# A nanobody against a polymer-forming cytoskeletal protein

The binder covers a surface of β-strands and adjoining loops on a polymer-forming cytoskeletal protein from Bacillota, where hydrophobic side chains lie among charged and polar ones. It is a nanobody of 121 residues, and its three binding loops are called CDR1, CDR2 and CDR3.

Target: MEEKRGNRQIQTVIGKETSFQGTISSTENIQIDGKQEGEITTKGTIIISETGEGQGTVHADNLFIAGALQGEAKITRKLEIFATGKFQGEAEMAIFIVEEGAGFHGTCQQNKK

Starting binder: QVQLVETGGGLVQPGGSLRLSCTASGFTDDIYYDHWVRQAPGKGLEWLSSIFVSLGIPSYADSVKGRFTISRDNAKNTLYLQMNSLQPDDTAVYFCARSDFSSVGGDFDYWGQGTQVTVSS

Modelled complex:
Amino acid sequence: MEEKRGNRQIQTVIGKETSFQGTISSTENIQIDGKQEGEITTKGTIIISETGEGQGTVHADNLFIAGALQGEAKITRKLEIFATGKFQGEAEMAIFIVEEGAGFHGTCQQNKK
Amino acid sequence: QVQLVETGGGLVQPGGSLRLSCTASGFTDDIYYDHWVRQAPGKGLEWLSSIFVSLGIPSYADSVKGRFTISRDNAKNTLYLQMNSLQPDDTAVYFCARSDFSSVGGDFDYWGQGTQVTVSS
Repeated sequence: MEEKRGNRQIQTVIGKETSFQGTISSTENIQIDGKQEGEITTKGTIIISETGEGQGTVHADNLFIAGALQGEAKITRKLEIFATGKFQGEAEMAIFIVEEGAGFHGTCQQNKK
Repeated sequence: QVQLVETGGGLVQPGGSLRLSCTASGFTDDIYYDHWVRQAPGKGLEWLSSIFVSLGIPSYADSVKGRFTISRDNAKNTLYLQMNSLQPDDTAVYFCARSDFSSVGGDFDYWGQGTQVTVSS
């Protein structure tokens, strides 16, 4: 098994003043500073900043939440929720990290590899 | 290829302040963790603070909350540790370190060489 490091650069940013409805498909990392409703699918990492708000379904390798996400998160590796972060809905992940103060309401399933 | 270099250590009197800097070079990443760690004489490594880079979200060990502040200047690719109200037991070699955002556990991928901080009358 080869050790691989994921892409560490952010190629797509939904800006703080932007509201987007629709489907985003990518192979790279995405940061949400504004509002996104719909589905996001990437092979990379999704970062929802403190000003970011998401609603719908997220498929990613890793997900970091400092803002809010409502819906489904299907994460193949790490889901991390920072102290300011809030998640409501259904989540699947392999590694689940919740900082003190974070909000999680709903169900989760930690998948084994 | 990534190099981390700490500066700003030195001798300070109890109650004093210092700001440590850690400049990174050869680095193009937007997502990672930066850390400050220290090693006091005769002791093991003590984690002090981390910052999640892209968002700038800090975390701190209880032993330094309220006295130390981690920050970054992204334009200069420089990590800072502002240390206030220093006491003799803060005497240590201070290291900056960087870890991959996708890593599990506490392994750090890159380390600086350290800078000495001595708090003494």

All structures and outcomes here are computed, with nothing measured in a laboratory. Numbering runs sequentially along each chain and follows no antibody scheme. Each candidate is made from the best design so far, called the working design, and compared with it.

## The strand face around target I47, F64 and K78

It would seem that S54P with S103W leaves predicted affinity higher, and both changes enter the working design. Binder S54 only grazes target I10, Q31 and I47, whereas P54 rests against I47. Binder W103 forms a backbone hydrogen bond to target K78, which serine hardly reaches. Proline's nonpolar ring may suit the isoleucine, but either change could supply the gain.

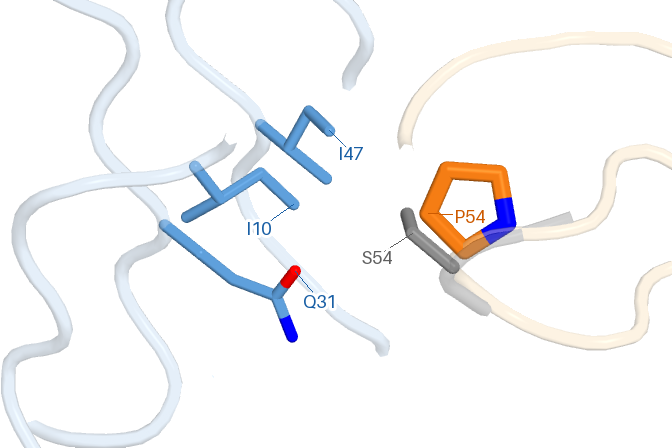
S54P beside target I10, Q31 and I47, with the old side chain gray, the new one orange and target residues blue. These views use one predicted model apiece and draw its polar contacts as dashes; the text goes by what most predictions agree on, which may be fewer bonds.

What Y33I with D100S does to predicted binding is reduce it sharply. Binder Y33 hydrogen-bonds to target K78 and E80, while isoleucine, shorter and without a hydroxyl, holds no stable contact. Position 100 has no lasting partner before or after, so losing the tyrosine is the likelier cause.

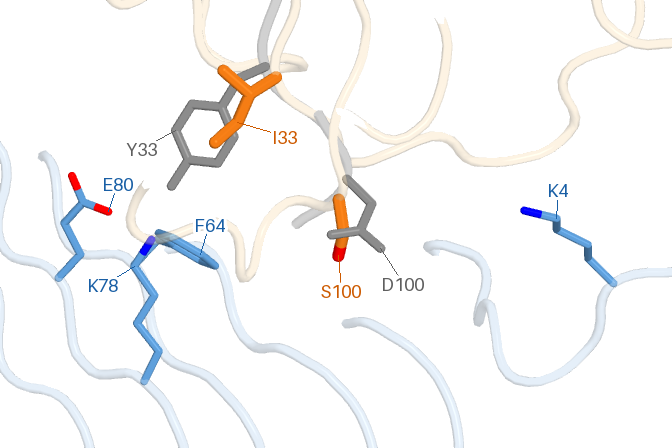
Y33I and D100S with target K4, F64, K78 and E80.

Here F52S with L55I keeps modelled binding about steady, and neither is kept. Binder position 52 gives up target F64 but retains F82. Position 55 keeps target I47 and trades S49 for F64, A66 and F82, perhaps covering for the missing ring.

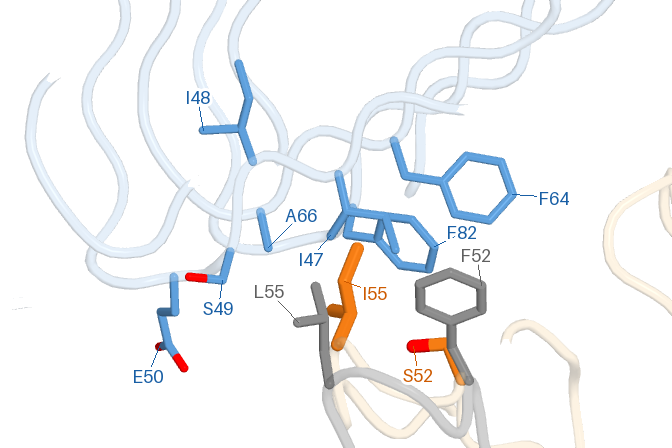
F52S and L55I among target I47, S49, F64, A66 and F82.

The candidate carrying D29Y and F52Y is predicted to bind less strongly than the working design. Binder Y29 lies against target N7 and R8, where aspartate only brushes R8, and Y52 keeps phenylalanine's contacts with target F64 and F82. These contacts do not explain the decline.

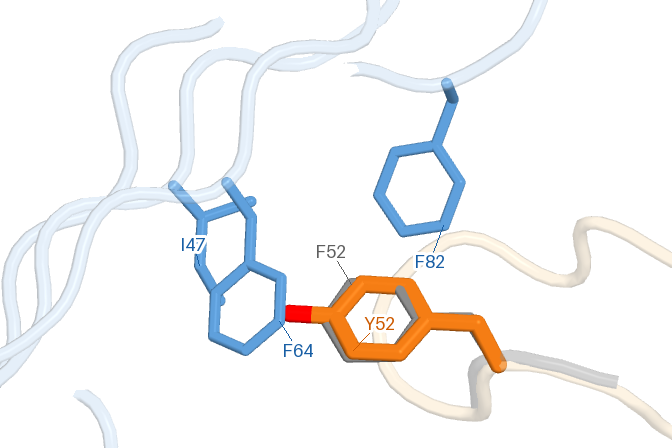
F52Y near target I47, F64 and F82.

Within the binder, P54S and I57P together decrease computed affinity. Restoring serine at 54 removes the contact with target I47, while P57 extends from target F82 to A83 and T84. The lost packing may matter, or proline at 57 may constrain CDR2 unfavorably.

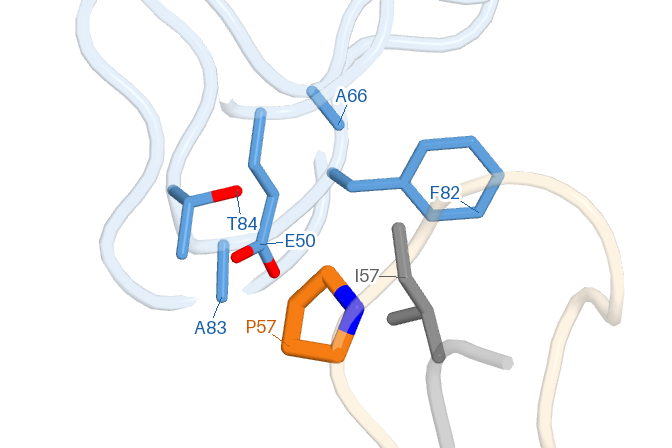
I57P with target F82, A83 and T84.

If P54F and F101Y are introduced, binding is expected to weaken. Binder F54 reaches target I10 and Q31 as well as I47, and Y101 adds target R8. However, binder D30 and I31 lose their packing against target I10, and binder T28 its backbone hydrogen bond to target Q9. The larger side chains may be crowding CDR1.

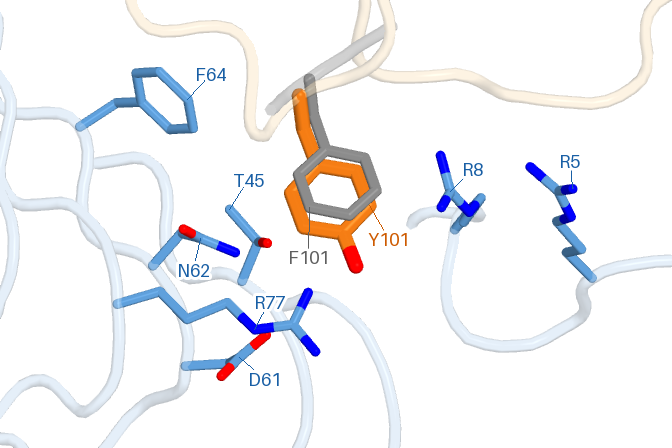
F101Y among target R8, T45, N62 and F64.

It would seem that I31K with S102M leaves predicted affinity far lower. In the working design, binder I31 nestles among target I10, N29, T45 and I47, while S102 only skims target R77 and K78. The candidate cannot be placed reliably on the target, so its contacts are unknown. Burying a charge in the isoleucine's partly hydrophobic site is a plausible cause.

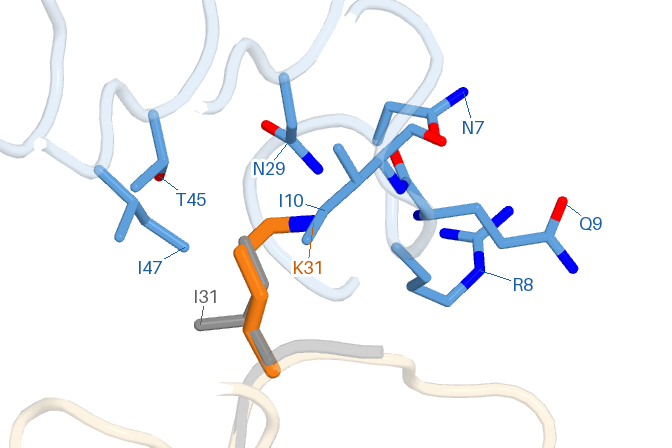
I31K laid onto the working design's pose, with target I10, N29, T45 and I47.

The modelled effect of Y33H with S102T is a large reduction in binding. Binder H33 touches target F64 but lacks tyrosine's hydrogen bonds to K78 and E80, and T102 stays at the fringe of target R77. This suggests that an aromatic ring at 33 is not enough without tyrosine's reach and hydroxyl.

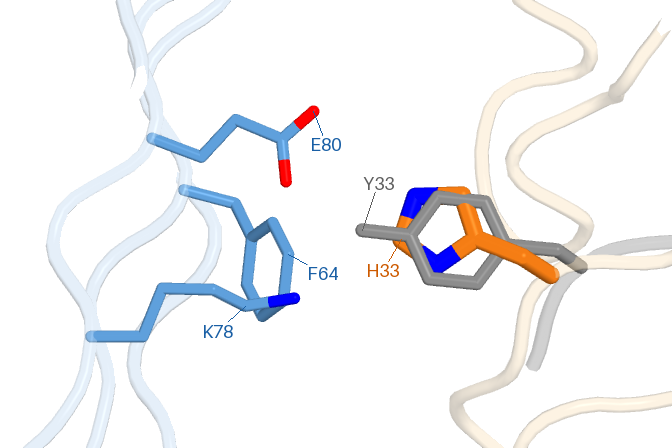
Y33H with target F64, K78 and E80.

## The flanks near target E50, F82 and I95

Here I57R with V104R lowers predicted binding. Binder R57 keeps target F82 and adds a salt bridge to E50 and a hydrogen bond to T84. Binder V104 meets target I95 and I97, but R104 meets only I95. The new polar bonds may not repay the cost of placing charges beside hydrophobic residues.

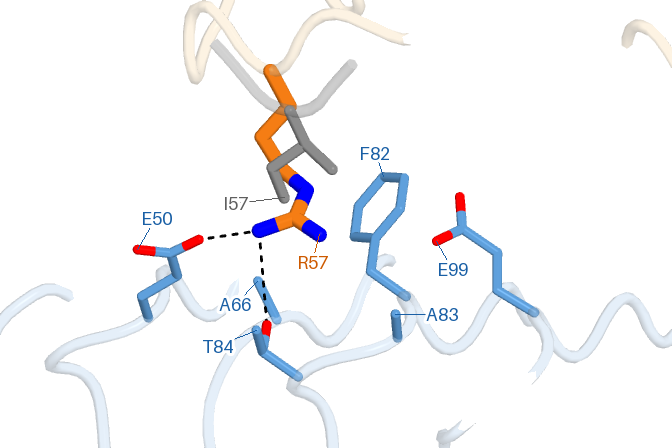
I57R near target E50, F82 and T84.

With S102D and V104W, the candidate is computed to bind less strongly than the working design. Binder D102 turns a glancing contact with target R77 into a salt bridge, while W104 holds target I95 and loses I97. Binder T28 also loses its backbone bond to target Q9. Tryptophan may be too bulky here, and an exposed salt bridge often contributes little.

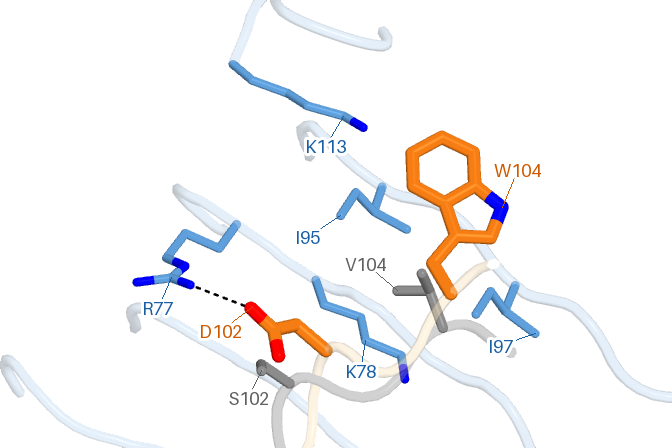
S102D and V104W with target R77, K78, I95 and I97.

The changes L55Q and S102W decrease the binder's predicted affinity. Binder Q55 keeps leucine's contacts with target I47 and S49 and bonds to the backbone of E50. Binder W102 lies along target R77 and forms a backbone hydrogen bond to it, while binder I31 loses target T45. The contacts, mostly gains, do not readily explain the result, although partly burying a polar amide could carry a cost.

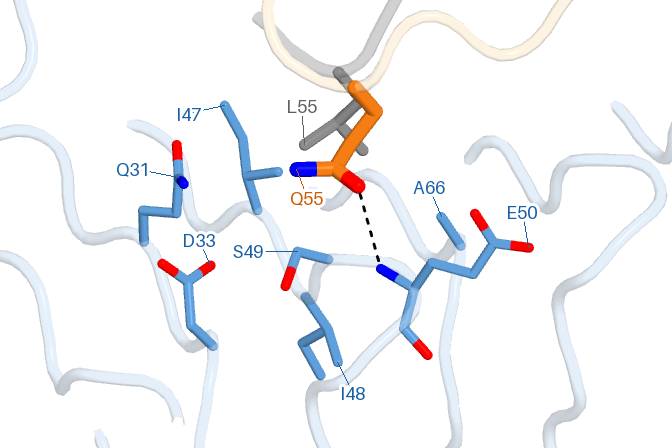
L55Q beside target I47, S49 and E50.

If F52S and D109Q are introduced, binding is expected to stay about the same, so the working design stands. Binder S52 again keeps target F82 and loses F64, while binder Y33 gains packing against both and may compensate. Position 109 has no persistent contact in either form.

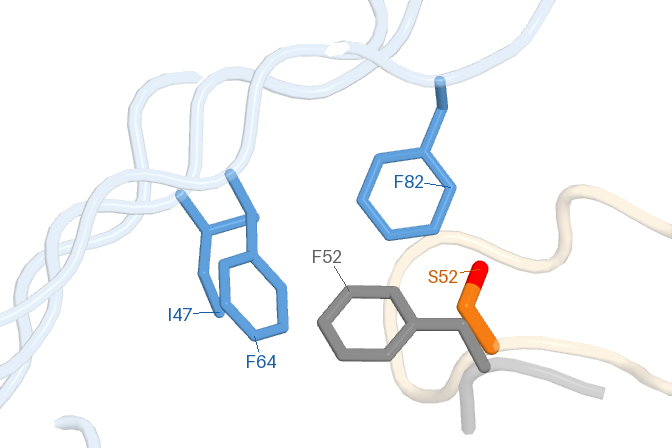
F52S with target I47, F64 and F82.

## The target's N-terminal loop and the strand carrying K78

It would seem that T28N with D29Y leaves predicted affinity about where it was, and the pair is not carried forward. Binder position 28 loses its backbone hydrogen bond to target Q9, while Y29 sits more fully against target R8 than aspartate does. Tolerance of D29Y here points toward F52Y in the earlier decline, though neither is tested alone.

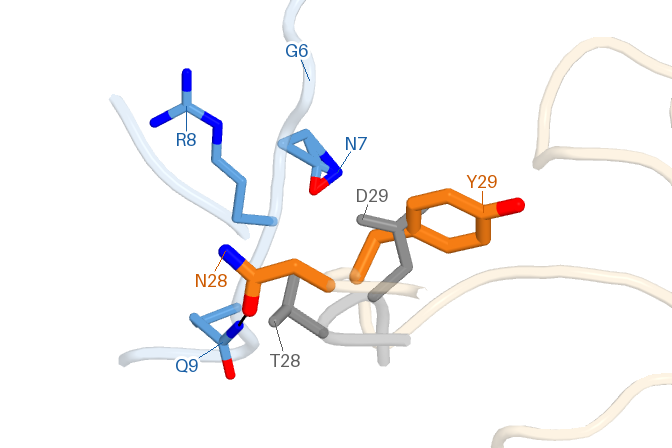
T28N and D29Y along target G6, N7, R8 and Q9.

What Y33D with I57P does to computed binding is reduce it greatly. Binder D33 has no stable contact in place of the bonds to target K78 and E80, P57 stays on target F82, and the binder shifts position. Aspartate is short and may be repelled by target E80. Each candidate lacking Y33 loses these bonds and falls steeply, which implicates the tyrosine despite the accompanying changes.

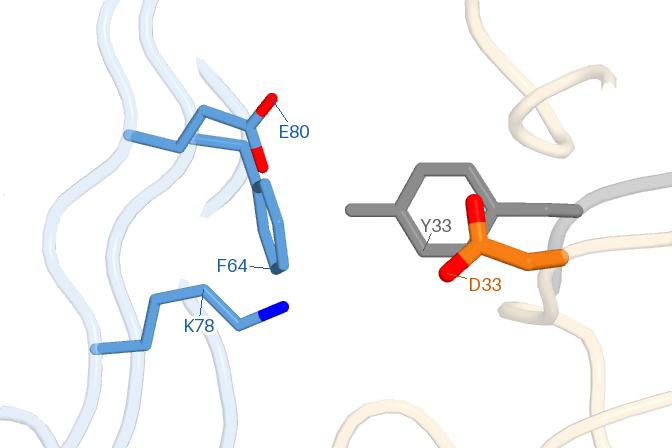
Y33D with target F64, K78 and E80.

Here F101P with S102G raises predicted binding, and both join the working design. Binder P101 keeps the backbone hydrogen bond to target K78 and moves its packing from N62 to F64. Binder G102, like serine, makes only light contact. Elsewhere, binder Y33 gains target F64, and binder T28 and D30 hydrogen-bond to target N7 and N29, respectively, although binder V104 loses target I97. A rigid proline beside a flexible glycine may reshape CDR3 so that CDR1 seats better.

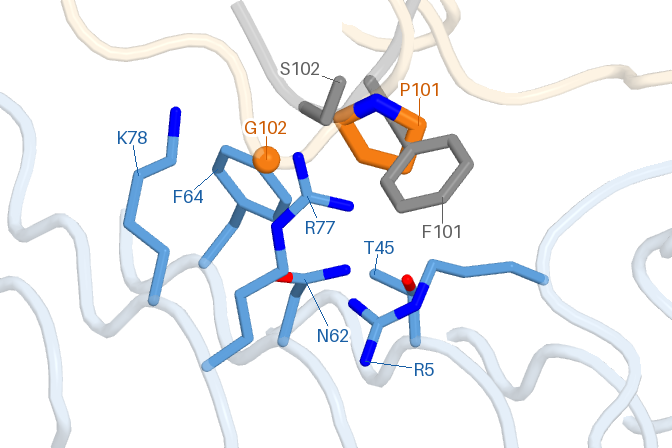
F101P and S102G near target N62, F64, R77 and K78.

The candidate with D29N and V104A is predicted to bind more strongly than the working design, and it takes over that role. Binder D29 touches target G6 and bonds to the backbone of N7 and R8. Asparagine instead bonds to target E3 and the backbone of G6 and R8, and rests against N7. Its neutral amide can donate hydrogen bonds and plausibly suits the acidic E3 better. Binder A104 retains valine's contact with target I95, and framework residue V2 of the binder newly engages target M1 and E3. The contributions of the two changes are not separated.

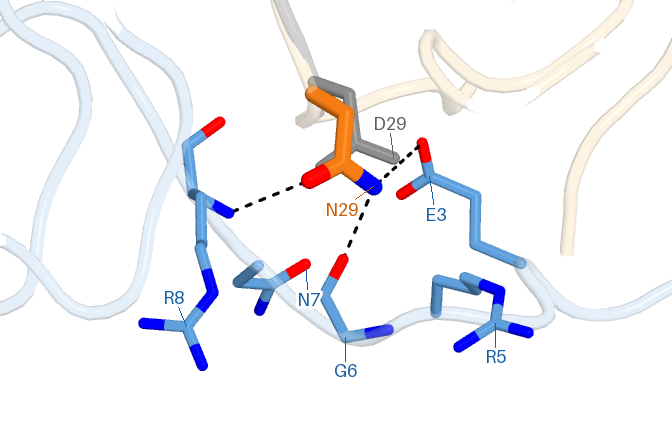
D29N beside target E3, G6, N7 and R8.

## The whole interface

This last candidate is the best overall. It carries D29N, S54P, F101P, S102G, S103W and V104A, is predicted to bind far better than the starting design, and has a confidently modelled interface.

Final binder: QVQLVETGGGLVQPGGSLRLSCTASGFTNDIYYDHWVRQAPGKGLEWLSSIFVPLGIPSYADSVKGRFTISRDNAKNTLYLQMNSLQPDDTAVYFCARSDPGWAGGDFDYWGQGTQVTVSS

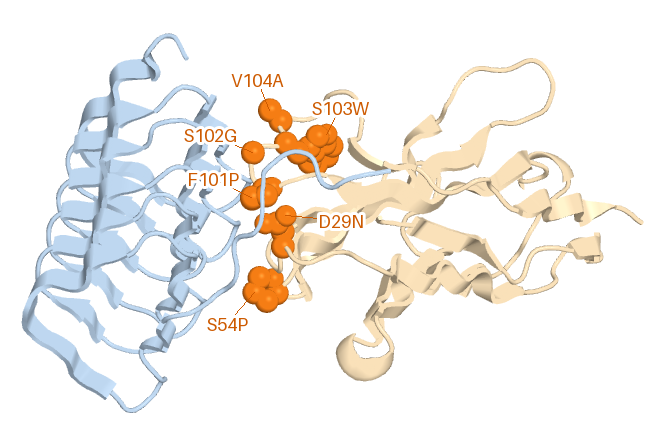
The final complex, with the target pale blue, the binder pale orange and side chains that differ from the start as orange spheres.

Because the changes come in pairs, preferences at single positions are inferences. The predictions most clearly favor tyrosine at binder position 33, reaching target K78 and E80, and a hydrophobic residue at 31, against target I10 and I47. In CDR2 they favor nonpolar residues over target I47 and F82: proline at 54, leucine or possibly isoleucine at 55, and isoleucine at 57. Binder F52 appears replaceable by serine when a neighbor covers target F64.

In CDR3, the predictions favor proline and glycine at 101 and 102, backbone hydrogen bonds from P101 and W103 to target K78, and a small nonpolar side chain at 104 against target I95. The target's N-terminal loop is best matched by polar partners at binder positions 28 to 30, including a neutral amide at 29.

The predictions disfavor candidates that replace binder Y33, put positive charge at 31, 57 or 104, or add bulk at 54, 102 or 104. Extra salt bridges at the flanks do not rescue such candidates, so preserving the central hydrogen bonds and the hydrophobic fit appears to come first.